Designing a minibinder for a bacterial RiboL-PSP-HEPN domain-containing protein

An aspartate sits beside a patch of leucines and alanines in the largely helical binding site of the target, a bacterial RiboL-PSP-HEPN domain-containing protein. All structures and binding effects here are inferred by computation, not observed in experiments.

Target sequence, possibly a single domain: MRRVSFSNEGIDIAALALHHSDVENSLRSYFSSTAASYATRFTGYTNSEVELELDERLAELDMTSSLTILSAIEAVFRIDYLQRCYRKEKDPLSRAFRDLNKRRGSKVSLEDEILGRWKMHTDGGSELIGDLRGAFKYRHWLAHGRYWNPKFGKKYDFVSLYALASATLTYFPLLRLDPS

Starting 68-residue minibinder: MKMRIKRSPKGYNYIVRIDFNGRVLYFIFKSDKPASEEGDEEVRKKAKKKFKKFLKNNGSSDLKFLDD

A model of the two together, with the target as the first chain:
């Protein structure tokens, strides 16, 4: 098995949440009637038209942040998977992951295979895994240009996905990269 | 609104799942006490308060309130 060379450029979800908040506040300030550029930018607009433009920008920010945090969560699960394979952990999940890695190699699926094994081996985490699977279907749509009308069973936004990420990191015993 | 409460396998964290209007929201509450029906009920009350605040703020940009 060829070992992955891990980067030092991983996503910090706390920093992402701060970035999301800063950009949201900046957008709201920029669209405020007290902004220096307001009159120039919105000449001829009704107040409703300005609000609609802001709403569209906030929706795009939400989708961009959502894509990024879901990509961060995927990395967390893939790092855990690889670490359990490399470290030869003795628990049933890690043994299942080594068997999976022998069969699939680089073709392993996050949603079906990695999360599937977590669902089989978790004590009480099945509902959380189900929510993660639904979220990764949303991420797939976000990552592919949103070109089709999706059939999501849930509504997704960055606040809910940040909360899902936090719950995931709290609940599951996910192995981390060794810093030293 | 549907609410489910679980304790994390490690430590003393409560994970609260709220399902509302086709949307799922998670809250985390720390506890330094053993599991009890009184502790569970206290967390339900805290989660209800947080959820009402969340609805009032309409998905506020201050995400730190979710981690309490």
């Amino acid at each position: 098995m060829r070992r992955v060379s891990f980067s030092n450029e991983g996503i910090d979800i706390a920093a992402l949440a701060l970035h999301h908040s800063d950009v949201e506040n900046s957008l709201r300030s920029y669209f405020s009637s007290t902004a220096a550029s307001y009159a120039t930018r919105f000449t001829g607009y009704t107040n409703s038209e300005v609000e609609l433009e802001l709403d569209e920008r906030l929706a795009e920010l939400d989708m961009t942040s959502s894509l990024t945090i879901l990509s961060a969560i995927e990395a967390v699960f893939r790092i855990d998977y690889l670490q359990r394979c490399y470290r030869k952990e003795k628990d049933p999940l890690s043994r299942a992951f080594r068997d999976l890695n022998k069969r699939r190699g680089s073709k392993v699926s996050l949603e079906d295979e990695i999360l599937g094994r977590w669902k089989m081996h978790t004590d009480g985490g099945s509902e959380l895994i189900g929510d993660l699977r639904g979220a990764f279907k949303y991420r797939h749509w976000l990552a592919h240009g949103r070109y089709w009308n999706p059939k999501f069973g849930k509504k997704y936004d960055f606040v809910s996905l940040y909360a899902l990420a936090s719950a995931t990191l709290t609940y599951f015993p996910l192995l981390r990269l060794d810093p030293s | 609104m549907k609410m489910r409460i679980k304790r994390s396998p490690k430590g003393y964290n409560y994970i609260v799942r709220i399902d509302f209007n086709g949307r799922v929201l998670y809250f985390i509450f720390k506890s330094d006490k053993p599991a009890s029906e009184e502790g569970d009920e206290e967390v339900r009350k805290k989660a209800k308060k947080k959820f009402k605040k969340f609805l009032k703020n309409n998905g506020s940009s201050d995400l730190k309130f979710l981690d309490d």

That aspartate is D131. Each round makes replacements in the current lead, initially the starting design. Replaced residues always belong to the binder, and the partners they contact belong to the target.

1. What does R7G/D19R/I28V do? On the binder's strands, R7 grazes Y171, D19 forms a salt bridge with K154, and I28 rests against S166, A167 and T170. Result: The variant is a poorer predicted binder and is set aside. G7 has no stable partner, R19 only brushes G153, and V28 meets A167, T170 and Y171. The binder shifts, and its P9 leaves Y171. The lost salt bridge may contribute, but no replacement is isolated.

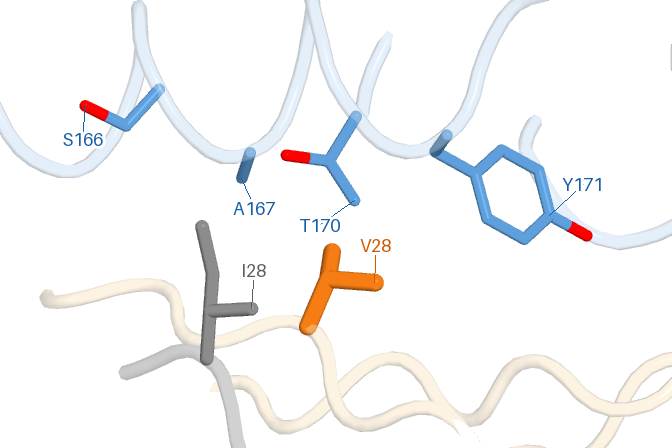
I28V beside target S166, A167, T170 and Y171, with the old side chain gray, the new one orange and target residues blue. Each close-up shows one of several predicted models, with close polar atoms joined by dashes; only those that persist from model to model count as bonds in the text.

2. R23, on the third strand, forms a salt bridge with D157. How does R23V fare? Result: Predicted binding is about the same, and the current lead stays. V23 lies against K155, which may make up for the lost charge pair.

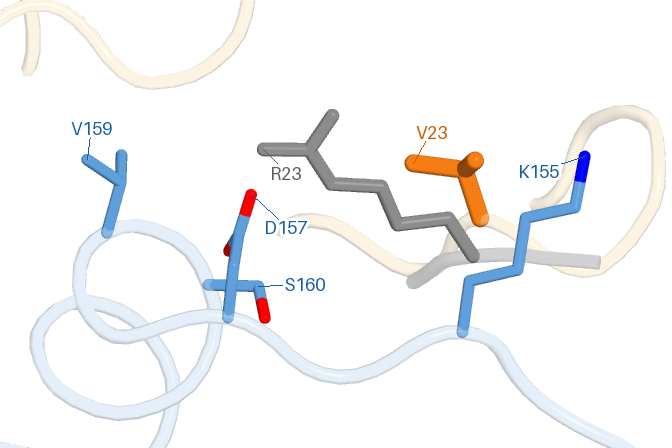
R23V with target K155, D157, V159 and S160.

3. What follows from V24Y/I28H/D67I? V24 leans on K154, I28 covers S166, A167 and T170, and D67, in the second helix, skims Y162 and S166. Result: The set is expected to reduce affinity sharply and is dropped. The binder cannot be placed reliably, so its new contacts are unknown. Crowding at 24 or a polar ring at 28 could be responsible.

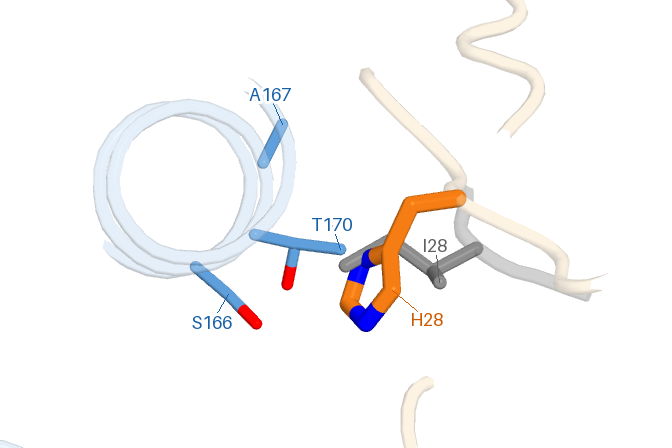
I28H with target S166, A167 and T170.

4. Loop residue K10 lightly touches P173. What is the effect of K10Y? Result: This is a far poorer predicted binder, with no dependable bound arrangement, and it is discarded. The lysine's slight contact does not explain so large an effect.

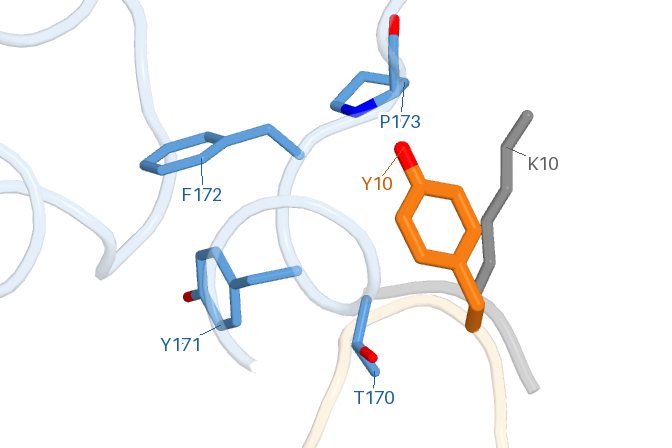
K10Y, overlaid on the earlier pose, with target T170, Y171, F172 and P173.

5. Y26, on the third strand, lies against L128, D131, A163, L164 and A167 and hydrogen-bonds to D131. What does Y26A do? Result: It is predicted to weaken binding greatly and is not kept. A26 scarcely reaches L128, A163 and A167, and the binder moves, taking its N13 and I15 off T170. The tyrosine probably anchors the interface by covering the nonpolar patch with its ring while its hydroxyl engages the aspartate.

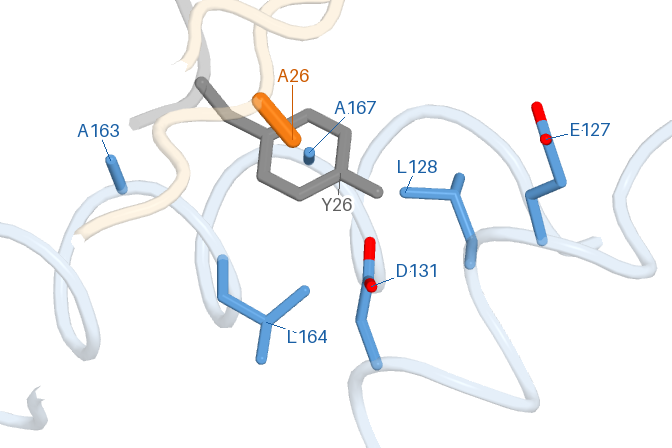
Y26A with target L128, D131, A163, L164 and A167.

6. How does K6Y/L55K/D67F compare? K6, on the first strand, hydrogen-bonds to the G124 backbone, L55 in the first helix has no lasting partner, and D67 grazes Y162 and S166. Result: Expected affinity hardly changes, so the current lead stands. Y6 hydrogen-bonds to E127, K55 remains unengaged, and F67 presses against Y162 and S166, while binder I28 loses A167. Gains and losses may cancel.

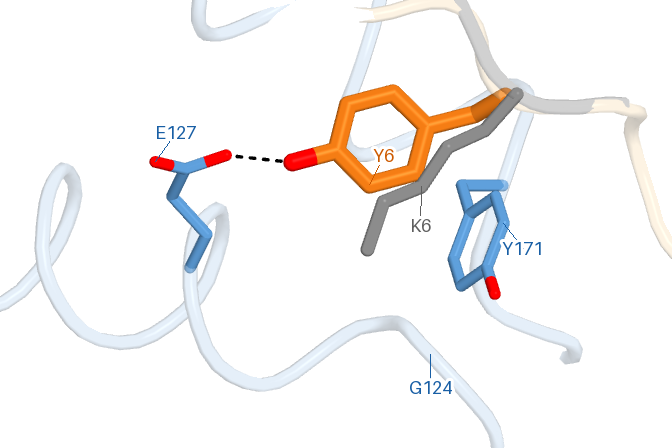
K6Y with target G124, E127 and Y171.

7. N13, on the second strand, sits against T170. What happens with N13A? Result: The variant is a better predicted binder and becomes the current lead. A13 only brushes T170, so added contact is not the explanation. Removing a polar amide may avoid the cost of partly burying it without a hydrogen bond to the target.

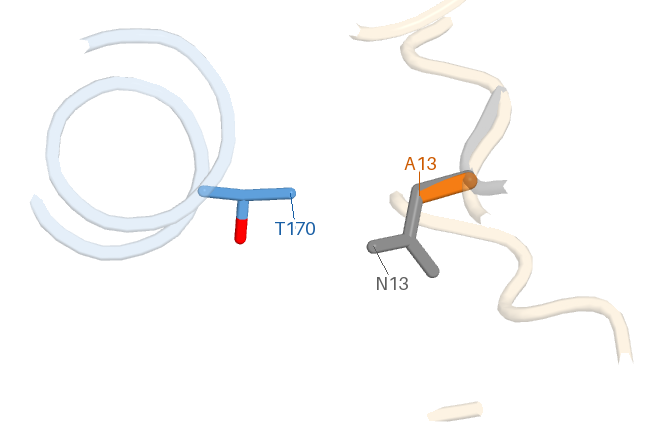
N13A with target T170.

8. R4, on the first strand, lies along E127 and forms a salt bridge with it. What does R4K change? Result: Predicted binding holds level, and the current lead keeps R4. Lysine makes the same contacts, suggesting that either positive side chain serves.

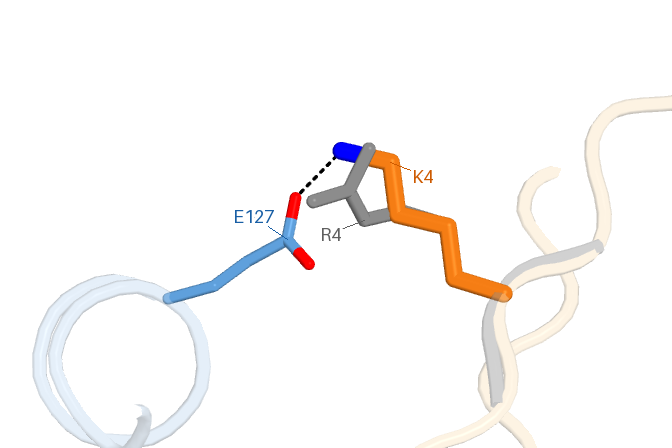
R4K with target E127.

9. In the current lead, K6 just reaches G124 and Y171. How does K6Y fare alone? Result: It is expected to leave affinity much as it was and is not adopted. Y6 rests on E127 and hydrogen-bonds to it, and binder S8 gains a hydrogen bond to the T170 backbone. These bonds may do little more than replace bonds to water.

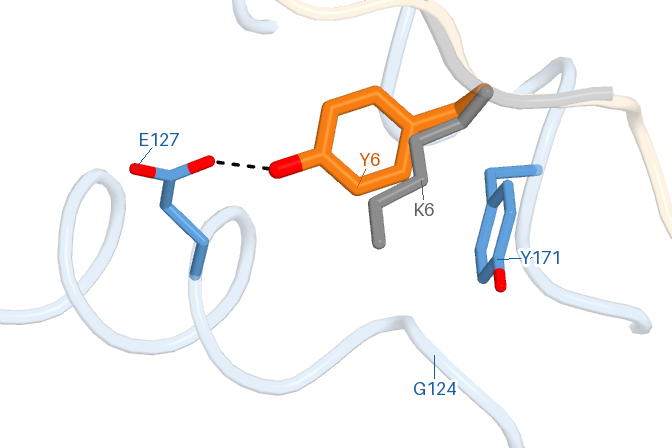
K6Y beside target G124, E127 and Y171.

10. Loop residue S61 hydrogen-bonds to E24. What comes of S61H? Result: The variant is a comparable predicted binder, leaving the current lead in place. H61 preserves the bond and lies against E24 and R28, while binder R23 gains contact with K155. The added contact appears to be worth little.

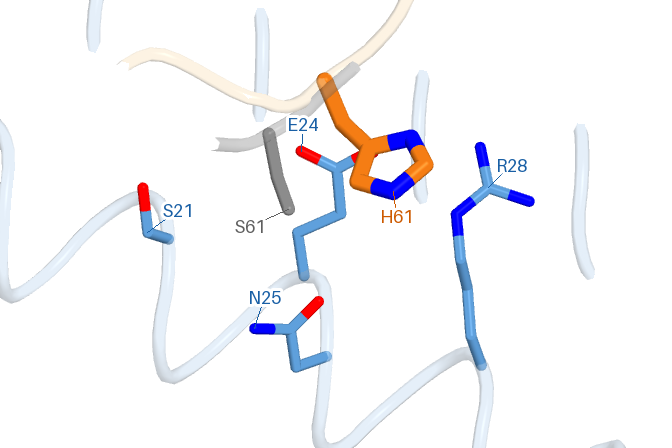
S61H with target S21, E24, N25 and R28.

11. What if that serine, bonded to E24, undergoes S61R instead? Result: No clear change in affinity is predicted, and S61 stays. R61 stretches along E24 and R28 without the hydrogen bond. Repulsion from the nearby positive R28 may offset the extra packing.

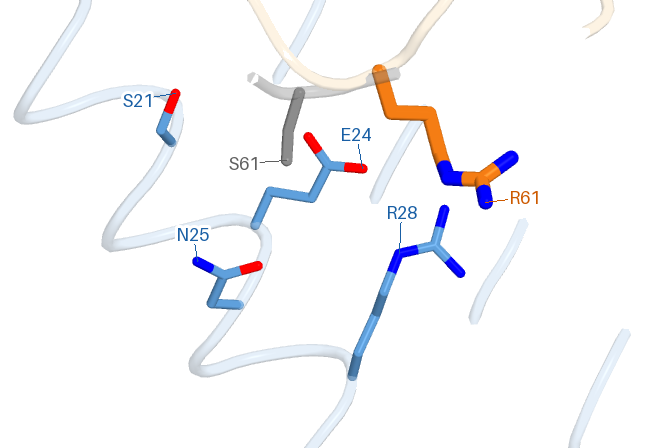
S61R with target S21, E24, N25 and R28.

12. What does G22E/R23H/Y26I do? Loop residue G22 shares a backbone hydrogen bond with K155, R23 pairs with D157, and Y26 spans the nonpolar patch and bonds to D131. Result: Binding is predicted to weaken severely, and the set is rejected. E22 keeps the backbone bond, H23 contacts K155, and I26 retains only A163 and L164. The binder shifts, bringing its D19 near the like-charged E127 and its I28 off T170. Given round 5, losing the tyrosine is the likeliest cause, though the other replacements may contribute.

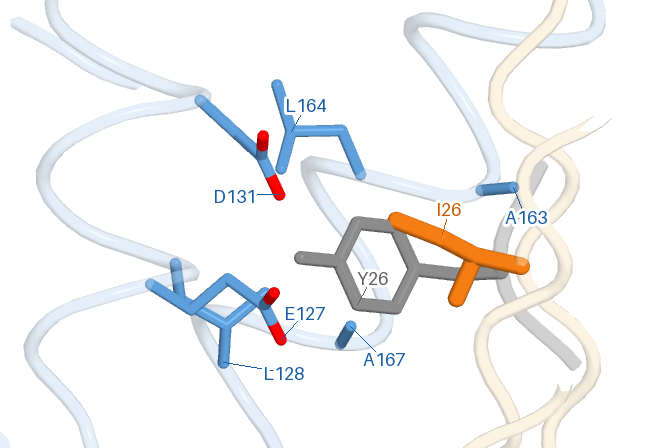
Y26I with target L128, D131, A163, L164 and A167.

13. How does F54Y/S60K/S61V compare? F54, in the first helix, and loop residue S60 both graze V159, while S61 bonds to E24. Result: The combination is expected to enhance affinity and joins N13A in the current lead. Y54 lightly touches D157 and V159, V61 brushes V159, and K60 sits near the like-charged R28. These contacts do not account for the gain, and no single replacement can be credited.

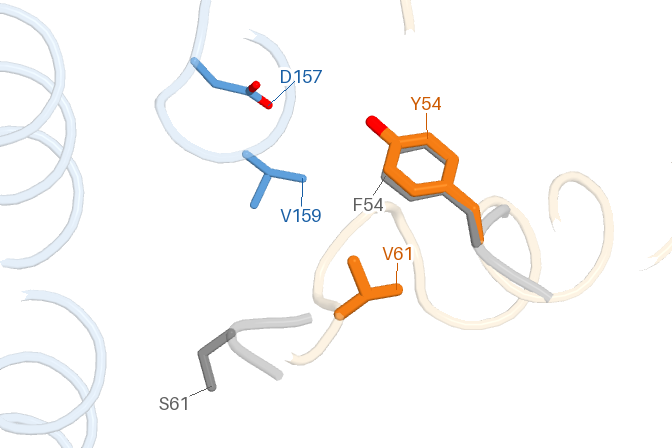
S61V and F54Y with target D157 and V159, the earlier binder overlaid on the variant's pose.

14. What follows from I15M/V24H/Y26T? I15, on the second strand, rests on T170 and Y171, V24 meets K154, and Y26 covers D131 and the neighboring patch. Result: A large drop in affinity is predicted, so the current lead is unchanged. M15 contacts L128 and Y171, H24 stays on K154, and T26 only skims the tyrosine's site. Binder D19 also loses its salt bridge, and binder K6 and P9 lose their packing. Threonine is probably too short to stand in for tyrosine, although its effect is not isolated.

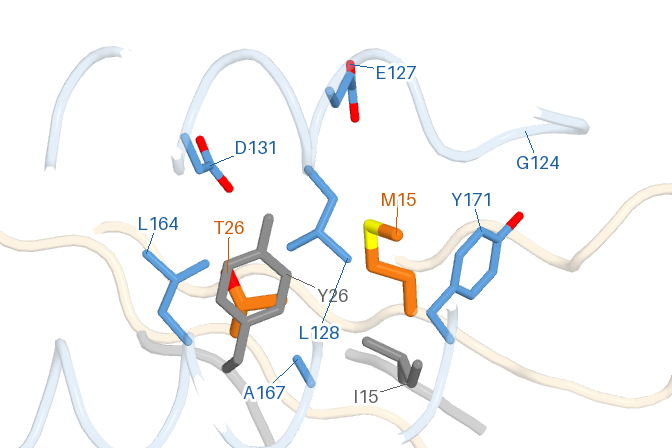
Y26T and I15M with target L128, D131, L164, A167 and Y171.

15. K6 now nestles against G124. What does K6Y do in this setting? Result: Predicted binding is essentially unchanged, and K6 remains. Y6 hydrogen-bonds to E127 and lies against it and Y171, and binder S8 again bonds to the T170 backbone. Position 6 seems to accept either side chain.

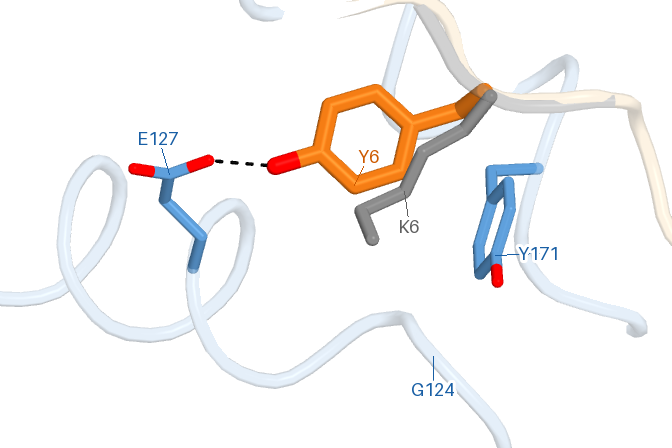
K6Y near target G124, E127 and Y171.

16. How does P9M/A13Y/G59F fare? Loop residue P9 sits against Y171, A13 brushes T170, and G59, in another loop, skims V159. Result: The variant is a much poorer predicted binder and is set aside. M9 contacts Y171 and P173, Y13 meets T170, and F59 finds no stable partner. Binder Y54 gains a hydrogen bond to D157, but binder L63 loses A17 and F158. Replacing proline and glycine may distort the loops, and bulk at 13 may also matter.

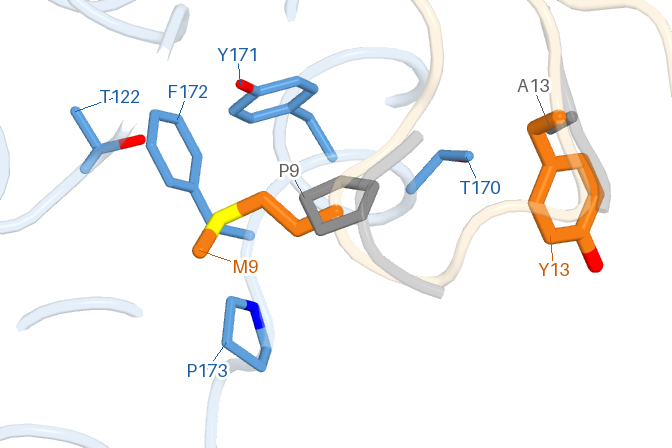
P9M and A13Y with target T122, T170, Y171, F172 and P173.

The best design overall carries N13A/F54Y/S60K/S61V. It is a better predicted binder than the start, and its interface is modelled with confidence.

Final sequence: MKMRIKRSPKGYAYIVRIDFNGRVLYFIFKSDKPASEEGDEEVRKKAKKKFKKYLKNNGKVDLKFLDD

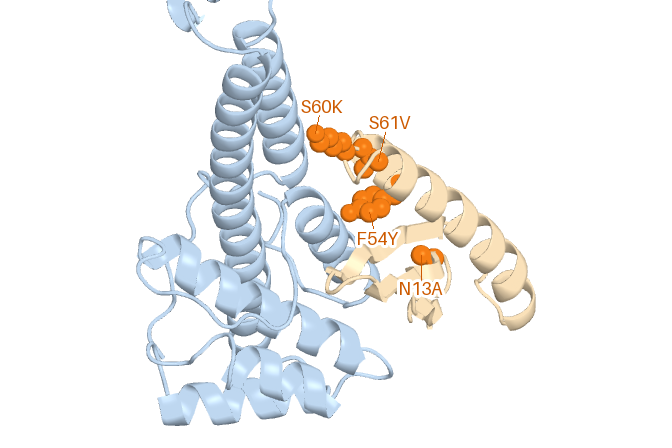
The final complex, with the target pale blue, the binder pale orange and side chains that differ from the start as orange spheres.

For this target, the predictions favor a tyrosine at binder position 26, covering L128, A163, L164 and A167 and hydrogen-bonding to D131. Nonpolar binder residues extend that contact: I15 and I28 around T170, P9 on Y171, and L63 and L66 around V159. Binder R4, R17 and D19 supply salt bridges to E127, D131 and K154, and the backbone at 21 and 22 bonds to K155. The roles of binder R17, N21, L63 and L66 rest on modelled contacts alone.

The predictions also favor alanine over asparagine at binder position 13, and Y54, K60 and V61 as a group. They tolerate lysine at 4, tyrosine at 6 and valine at 23, but do not reward extra contact alone at 6 or 61. They argue against shrinking Y26 or placing tyrosine at 10. With less certainty, because these replacements came in groups, they discourage reversing the charge at 19, putting histidine at 28, and adding bulk at 9, 13 and 59.